Student: The target is an ArsR family transcriptional regulator from the Terrabacteria group, and the binder is an antibody Fv, numbered sequentially along each chain.

Target: MTAQLELVETFAALGDPVRQLIVERLAEGDATVNELAALFPISLQAVSRHIKVLEAAGVVSRSRVAQSRPVHLEAASLIRTADWLEAHRLRLESRYERLDAVLEELKES

Starting design: VH: EVQLVESGGGLVQPGGSLRLSCAASGFTFSTYAMNWVRQAPGKGLEWVSWIFGNGGLIYYADSVKGRFTISRDNAKNSLSLQMNSLRDEDTAVYYCARDLTDKARRGMDVWGQGTTVTVSS VL: DIQMTQSPSSVSASVGDRVTITCRASQGIYNRLAWYQQKPGKAPKFLIYAASTLASGVPSRFSGSGSGTDFTLTISSLQPEDFATYYCLQLNSVPLTFGGGTKVEIK

The two are predicted to dock like this:
Amino acid sequence: MTAQLELVETFAALGDPVRQLIVERLAEGDATVNELAALFPISLQAVSRHIKVLEAAGVVSRSRVAQSRPVHLEAASLIRTADWLEAHRLRLESRYERLDAVLEELKES
Amino acid sequence: EVQLVESGGGLVQPGGSLRLSCAASGFTFSTYAMNWVRQAPGKGLEWVSWIFGNGGLIYYADSVKGRFTISRDNAKNSLSLQMNSLRDEDTAVYYCARDLTDKARRGMDVWGQGTTVTVSS
Amino acid sequence: DIQMTQSPSSVSASVGDRVTITCRASQGIYNRLAWYQQKPGKAPKFLIYAASTLASGVPSRFSGSGSGTDFTLTISSLQPEDFATYYCLQLNSVPLTFGGGTKVEIK
Repeated sequence: MTAQLELVETFAALGDPVRQLIVERLAEGDATVNELAALFPISLQAVSRHIKVLEAAGVVSRSRVAQSRPVHLEAASLIRTADWLEAHRLRLESRYERLDAVLEELKES
Repeated sequence: EVQLVESGGGLVQPGGSLRLSCAASGFTFSTYAMNWVRQAPGKGLEWVSWIFGNGGLIYYADSVKGRFTISRDNAKNSLSLQMNSLRDEDTAVYYCARDLTDKARRGMDVWGQGTTVTVSS
Repeated sequence: DIQMTQSPSSVSASVGDRVTITCRASQGIYNRLAWYQQKPGKAPKFLIYAASTLASGVPSRFSGSGSGTDFTLTISSLQPEDFATYYCLQLNSVPLTFGGGTKVEIK
């Protein structure tokens, strides 16, 4: 799996308001599926499907040791997404800085 | 103390519109999901709508979907319900209710006193 | 949609009686059930959450039990202030649905 395909999968997994709120909760610490389901007025099965989408994209992971199998947020996936966005923002700003320099030279001062 | 106070009820003709408000005090409003629940005269309780603490997730009962809009202004500690295309069956007392969002799903722990909406020709 | 069938619709009882109210869900809801008390002209009052846990300030004569589909509210020794209508609420999934209510009235 290439780095670009992993990035696309991460963006797709984060493109849902329930999954975004799950990630926000997990940023405060691990949680079980039952604890995550308690946040929303949707079925446990619906929340479990959202968690599977996040897990398949590498955004979260599950413990194999405890019967509760807490859900853990995987920061590396989010860091790659944030780095991609920041790189494109910086590239855009660099283009504006070059344009500003050209415009100052054209003023003949 | 925790308080919820509804307002904006009144008499309206079928097809009309009305906006309900709920003023919240005594708690950190933005961290709680909120509900609207209604009760027709002599009838039981009916859930109408739910909104997450930051306003980013909303659900409606099928009977009101497309006609009612729930919203919140966390800077003003205010919950609203915009009701359009009102029908006779929308006649009820409307309650706002606080949801326990930071604990196991426990229900609606604090209710306002209700505001009455009457839809009649 | 999850239907909540609440029974009985009413009960006549005397002070000191034991009163039992039941709710049945049309599908499993785990323990995601709350109970409310409502007096005429008043908003509902939060009694029990998670099927069996008393809300703050609720007298110990109230108790709840059940999980899955079958739930009960019990008042062990009815007091004068307990004459009211009682509702269950399922919190498993939208649409959130209330039972039809049980009116507890003085005999």

How does the antibody sit?

Tutor: The structures and every shift in binding come from computation, not experiment. The antibody covers a target loop and the neighbouring helices. Heavy Leu57 lies against target Pro17, Val18, Leu21 and Phe40, with heavy Phe52 also on Leu21. Heavy Trp50 and Tyr59 and light Ser93 and Val94 gather around target Pro41 and Ile42, while heavy Arg105 hydrogen-bonds to the target backbone.

Student: What happens with tyrosine in place of heavy Phe52, asparagine in place of heavy Gly56, tyrosine in place of heavy Arg105 and arginine in place of light Asn92?

Tutor: The design comes out behind the start in the prediction, with no reliable pose. Heavy Arg105 normally bonds to the backbone of target Ala37, Phe40 and Ile42. Tyrosine probably cannot reproduce that network, though any of the edits could contribute.

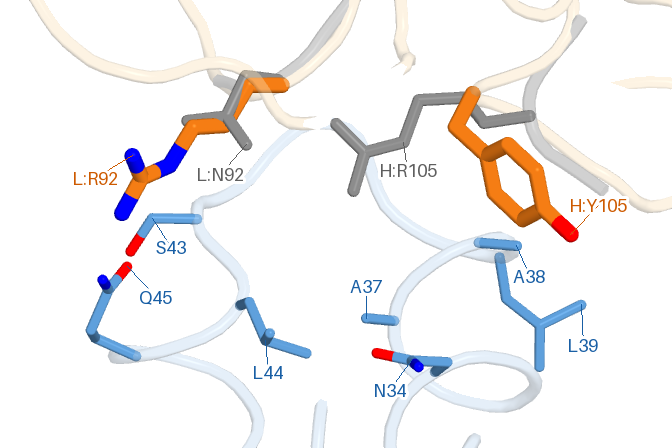
Tyrosine in place of heavy Arg105 and arginine in place of light Asn92 are overlaid on the starting pose near target Ala37 and Ser43, with old side chains gray, new ones orange and target residues blue. Dashes in these pictures mark polar contacts in a single prediction; the text counts only contacts that most of the models share.

Student: And glycine in place of light Asn92, with arginine in place of light Ser93?

Tutor: That is a predicted loss, so the start remains the baseline. Light Ser93 rests against target Ile42, where a long, charged arginine may fit poorly, but the new pose is too uncertain to tell.

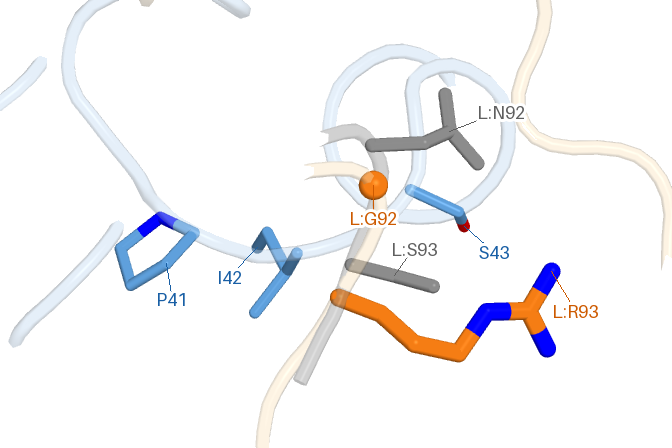
Arginine in place of light Ser93 and glycine in place of light Asn92 appear near target Pro41, Ile42 and Ser43.

Student: What about tyrosine in place of heavy Asp102 and aspartate in place of light Asn92?

Tutor: The pair is predicted to improve binding and becomes the baseline. Heavy Asp102 has no stable contact, whereas the tyrosine lies against target Leu39 and makes a backbone hydrogen bond with target Ala38. A ring plausibly suits that leucine better than a charge does. Light residue 92 only grazes the target before and after, and neither edit is tested alone.

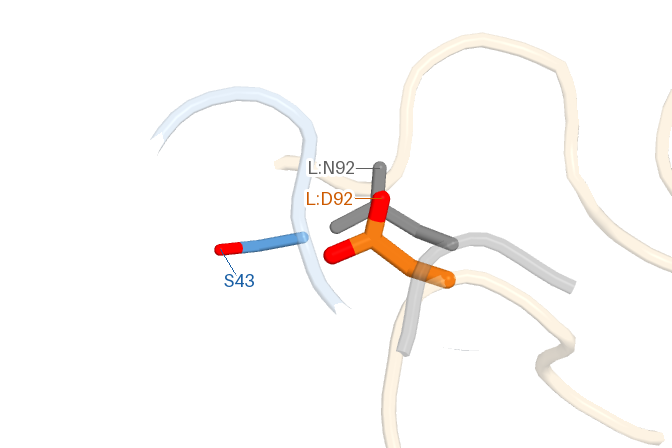
Aspartate in place of light Asn92 appears beside target Ser43.

Student: Suppose we put isoleucine in place of heavy Leu57, leucine in place of heavy Tyr102, tryptophan in place of heavy Arg105 and methionine in place of light Val94?

Tutor: That brings a large predicted loss and no dependable pose. All four original residues touch the target. Losing the arginine's hydrogen-bonding group could hurt, as could moving the branch point of heavy Leu57 within its hydrophobic patch.

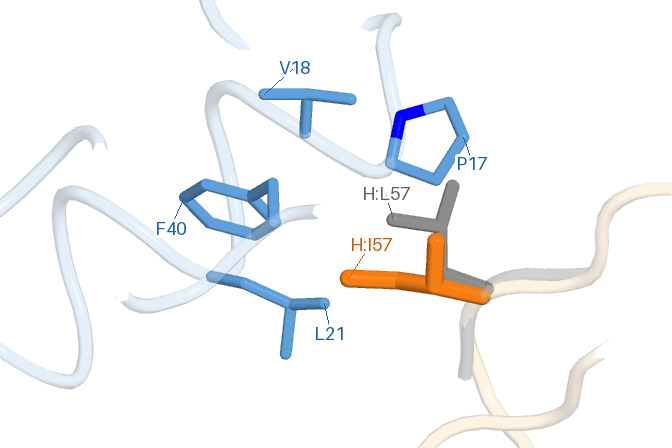
Isoleucine in place of heavy Leu57 is overlaid on the baseline pose near target Pro17, Val18, Leu21 and Phe40.

Student: How about serine in place of both heavy Phe52 and heavy Arg105, asparagine in place of light Asp92 and glycine in place of light Val94?

Tutor: This design falls far behind in the prediction, and its placement is unresolved. The smaller side chains probably give up nonpolar contact with target Leu21 and Pro41, along with the arginine's bonds to the target backbone.

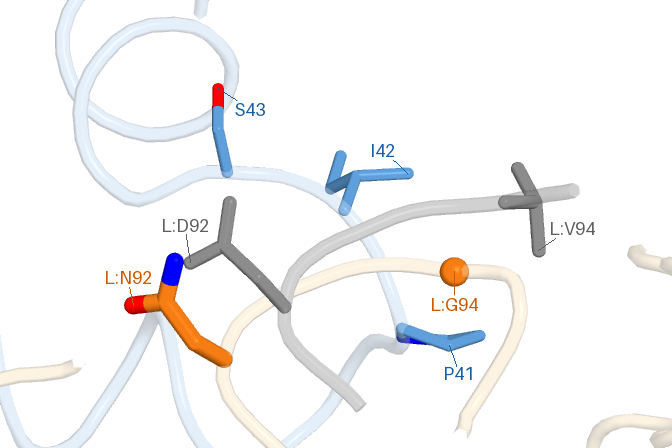
Asparagine in place of light Asp92 and glycine in place of light Val94 appear near target Pro41, Ile42 and Ser43.

Student: What of lysine in place of heavy Tyr32, alanine in place of heavy Gly56, valine in place of heavy Thr101 and isoleucine in place of light Thr53?

Tutor: Together they are predicted to strengthen binding, and all join the baseline. Heavy Ala56 now meets target Leu21 and heavy Val101 meets target Ala38, where their predecessors only skim the surface. Small nonpolar additions may fill gaps there, though the credit cannot be divided. The other two positions make no lasting contact either way.

Elsewhere, heavy Ala104 settles against target Asn34 and Glu35, heavy Arg106 bonds to the backbone of target Ala38, and heavy Tyr102 leaves target Leu39.

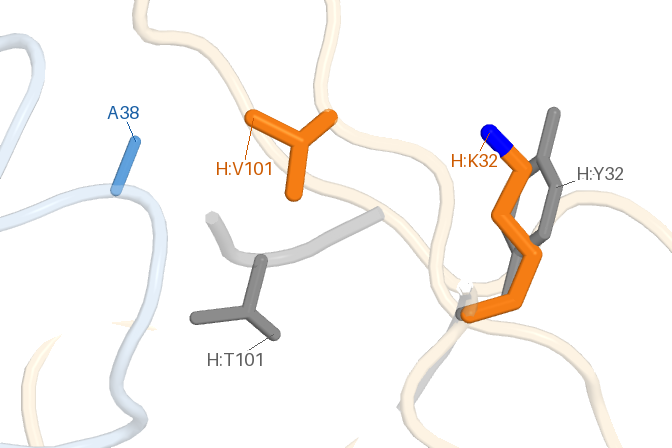
Valine in place of heavy Thr101 and lysine in place of heavy Tyr32 appear with target Ala38, the earlier binder overlaid on the new pose.

Student: And methionine in place of heavy Gly107, with isoleucine in place of light Tyr30?

Tutor: It is a predicted gain, and both edits carry forward. Light Ile30 keeps the tyrosine's contact with target Leu44 but loses its hydrogen bond to target Gln45. Heavy residue 107 stays without a steady partner. Heavy Trp50, Ala104 and Arg106 also lose contacts with target Phe40, Asn34 and Ala38, respectively, so the contacts do not explain this gain.

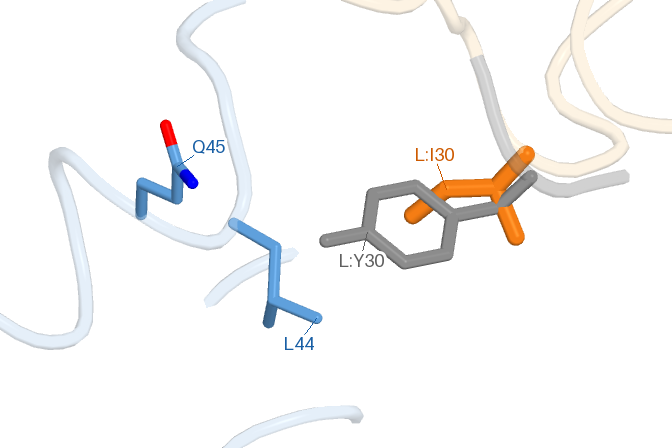
Isoleucine in place of light Tyr30 appears beside target Leu44 and Gln45.

Student: What follows from methionine in place of heavy Asn54 and asparagine in place of light Asp92?

Tutor: They are predicted to weaken binding. The methionine loses heavy Asn54's faint contact with target Leu21 and Glu24. In this baseline, light Asp92 both nestles against target Ser43 and shares a backbone hydrogen bond with it, and asparagine keeps only the bond. Either change could matter.

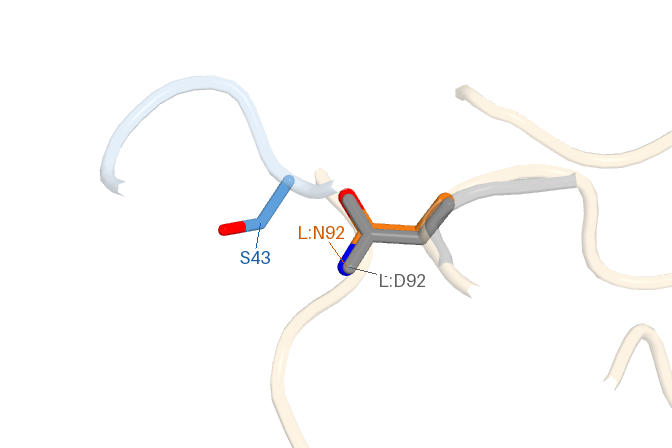
Asparagine in place of light Asp92 appears beside target Ser43.

Student: How does the design fare with aspartate in place of heavy Phe52, phenylalanine in place of heavy Leu57, serine in place of light Arg32 and glycine in place of light Asp92?

Tutor: It comes out far behind in the prediction, without a trustworthy pose. Heavy Phe52 and Leu57 both cover target Leu21 and Phe40. Burying a charge there is probably costly, and a ring at heavy position 57 may crowd the patch. The light edits also shorten residues touching target Leu44 and Ser43.

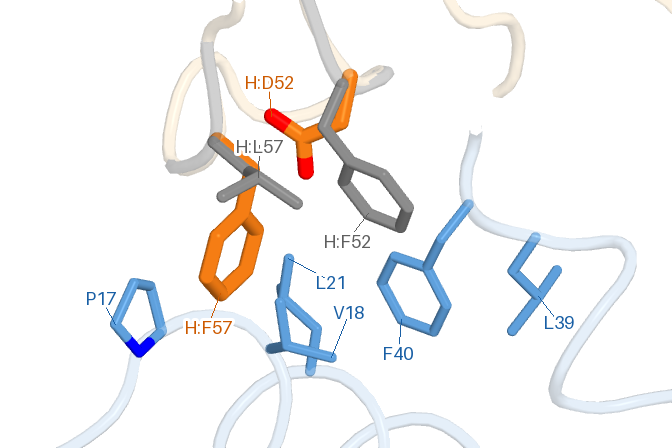
Phenylalanine in place of heavy Leu57 and aspartate in place of heavy Phe52 are overlaid on the baseline pose near target Val18, Leu21 and Phe40.

Student: And aspartate in place of heavy Leu57, with glutamate in place of light Asp92?

Tutor: These are predicted to impair binding greatly, leaving the pose in doubt. Aspartate is close to leucine in size, but its charge likely suits target Pro17, Val18, Leu21 and Phe40 poorly. The longer glutamate might also disturb the fit at target Ser43.

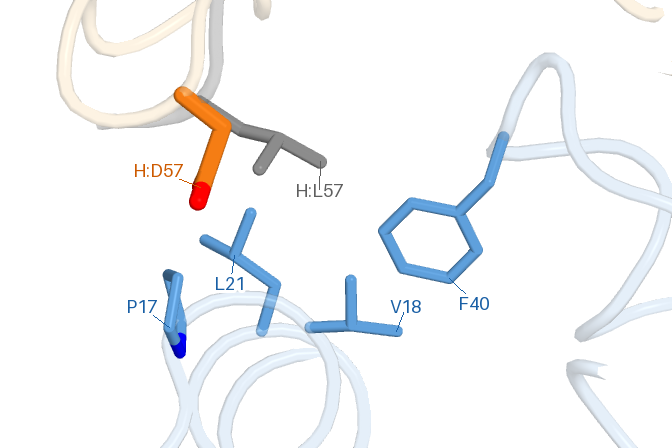
Aspartate in place of heavy Leu57 is overlaid on the baseline pose near target Pro17, Val18, Leu21 and Phe40.

Student: What about methionine in place of both heavy Trp50 and light Arg32?

Tutor: The predicted loss is large, and no clear pose emerges. Heavy Trp50 rests on target Pro41, and light Arg32 on target Leu44. Proline rings often pair well with aromatic faces, which flexible methionine lacks, so being hydrophobic may not suffice here.

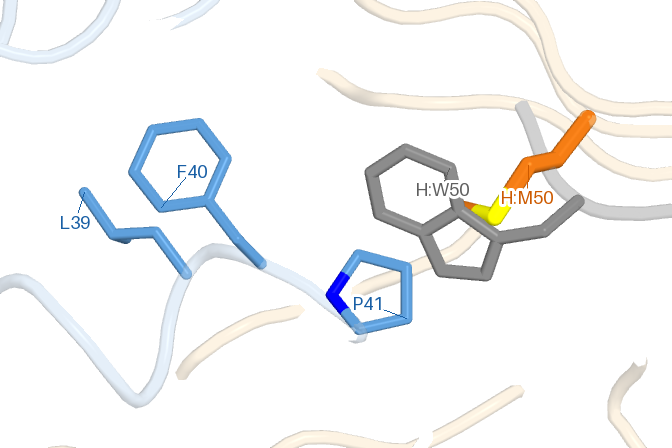
Methionine in place of heavy Trp50 appears near target Leu39, Phe40 and Pro41.

Student: And glutamine in place of heavy Tyr59, with tryptophan in place of heavy Arg106?

Tutor: Binding is predicted to weaken sharply. In the baseline, heavy Tyr59 covers target Pro41 and Ile42, while heavy Arg106 touches that proline and bonds to the backbone of target Phe40. The new arrangement is uncertain, but glutamine offers less nonpolar surface, and rigid tryptophan may miss that backbone.

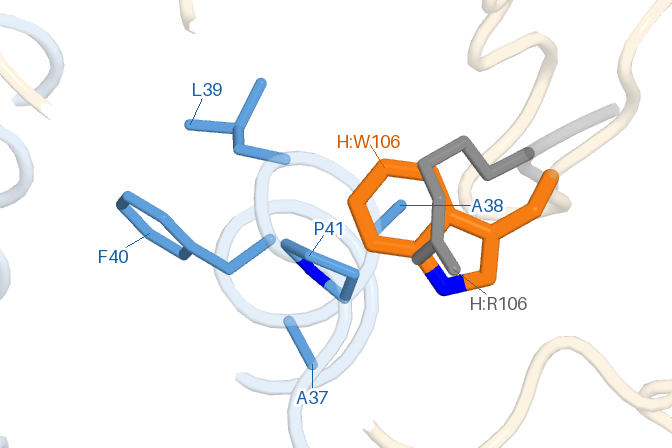
Tryptophan in place of heavy Arg106 is overlaid on the baseline pose near target Ala38, Phe40 and Pro41.

Student: What happens with tyrosine in place of heavy Ala104 and isoleucine in place of light Arg32?

Tutor: The design lands far behind in the prediction. The tyrosine keeps the alanine's contact with target Glu35 and adds a hydrogen bond to it, and heavy Arg106 gains contact with target Ala38. However, light residue 32 lets go of target Leu44, and light Asp92 loses its hold on target Ser43. Those losses seem to outweigh the new bond.

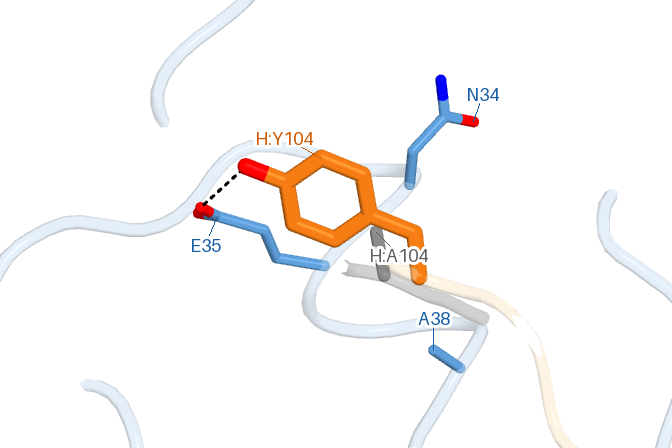
Tyrosine in place of heavy Ala104 appears near target Asn34, Glu35 and Ala38.

Student: How about valine in place of heavy Arg106 and methionine in place of light Val94?

Tutor: That gives a large predicted loss with no settled pose. Both original residues touch target Pro41. A valine side chain cannot make the arginine's hydrogen bond to target Phe40, and methionine may be too long for the space beside the proline.

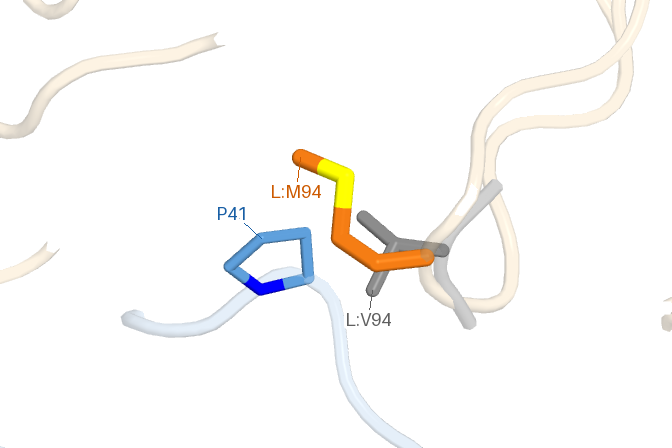
Methionine in place of light Val94 appears beside target Pro41.

Student: Suppose we put valine in place of both heavy Phe52 and light Arg32, serine in place of light Asp92 and asparagine in place of light Ser93?

Tutor: The set is predicted to impair binding. Light Asn93 stays on target Ile42 and adds a bond to the backbone of target Ser43, while light Ser92 keeps only its backbone bond there. Heavy Val52 holds target Leu21 but loses Phe40, heavy Ala56 leaves target Leu21, and light Val32 misses target Leu44. The shorter side chains apparently surrender more than the new bond returns.

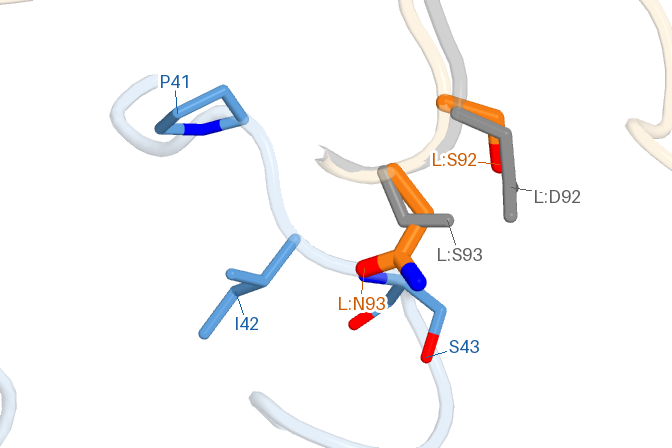
Asparagine in place of light Ser93 and serine in place of light Asp92 appear near target Pro41, Ile42 and Ser43.

Student: And asparagine in place of light Asp92, with glycine in place of light Val94?

Tutor: They are predicted to weaken binding greatly. Glycine keeps the backbone bond to target Pro41 but loses valine's close fit against it. Light Asn92 now merely brushes target Ile42 and Ser43, and light Ile30 leaves target Leu44, although heavy Trp50 and Arg106 regain contacts with target Phe40 and Ala38. The same asparagine edit costs less when paired with heavy Met54, which suggests, without proving, that the valine matters.

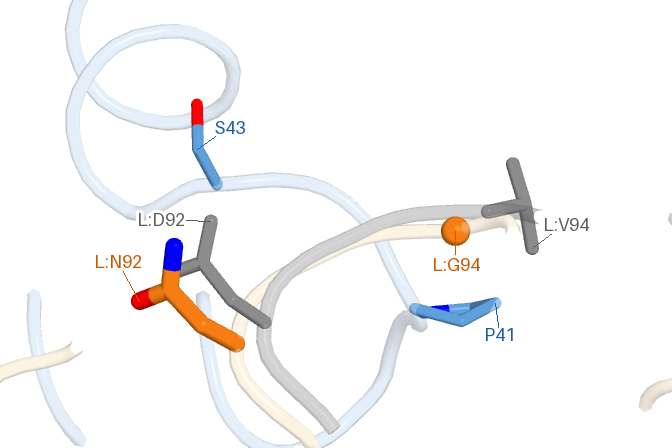
Asparagine in place of light Asp92 and glycine in place of light Val94 appear near target Pro41 and Ser43.

Student: What of proline in place of heavy Phe52, glycine in place of heavy Ala104, glutamate in place of heavy Arg106 and alanine in place of light Ser93?

Tutor: The result is a large predicted loss, with the antibody's position unclear. Glutamate cannot donate the arginine's hydrogen bond to target Phe40. The other edits may erode contacts with target Leu21, Phe40, Glu35 and Ile42, and proline could distort its own loop.

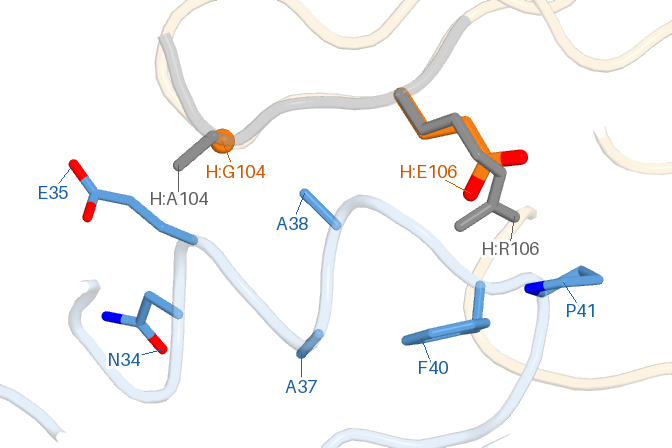
Glutamate in place of heavy Arg106 and glycine in place of heavy Ala104 are overlaid on the baseline pose near target Glu35, Phe40 and Pro41.

Student: Which design is best overall?

Tutor: The baseline carrying heavy Lys32, Ala56, Val101, Tyr102 and Met107, with light Ile30, Ile53 and Asp92. It comes out far ahead of the start in the prediction, with a confidently modelled interface.

Final design: VH: EVQLVESGGGLVQPGGSLRLSCAASGFTFSTKAMNWVRQAPGKGLEWVSWIFGNGALIYYADSVKGRFTISRDNAKNSLSLQMNSLRDEDTAVYYCARDLVYKARRMMDVWGQGTTVTVSS VL: DIQMTQSPSSVSASVGDRVTITCRASQGIINRLAWYQQKPGKAPKFLIYAASILASGVPSRFSGSGSGTDFTLTISSLQPEDFATYYCLQLDSVPLTFGGGTKVEIK

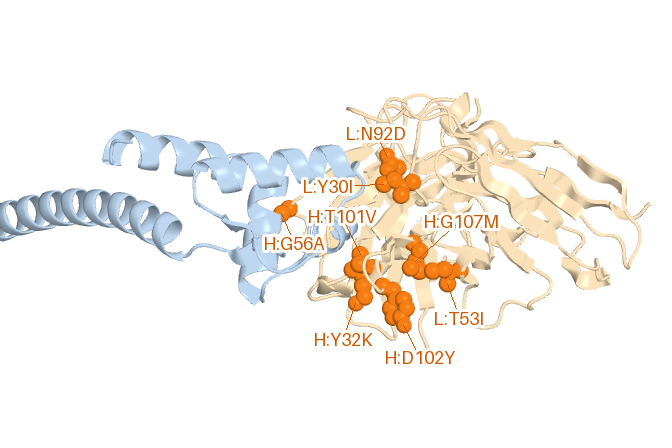
The whole final complex shows the target in pale blue and the binder in pale orange, with side chains that differ from the start as orange spheres.

Student: So what does this target want from a binder?

Tutor: The predictions favor hydrophobic cover for the patch around target Leu21 and Phe40, from heavy Phe52, Leu57 and a small Ala56. Around target Pro41 and Ile42, they favor aromatic heavy Trp50 and Tyr59 with compact light Ser93 and Val94. They also favor an arginine donating hydrogen bonds to the target backbone, heavy Arg105 at first and heavy Arg106 in the final design.

Light Asp92 and Val94 pair with the target loop's backbone, and light Ile30 and the long Arg32 reach target Leu44. Small nonpolar heavy Val101 and Ala104 meet target Ala38 and Glu35.

Because the edits come in groups, each preference is an inference. Still, the predictions argue against putting charge on the hydrophobic patch, removing the rings or the arginine around target Pro41, and trading close side-chain contact for an extra hydrogen bond.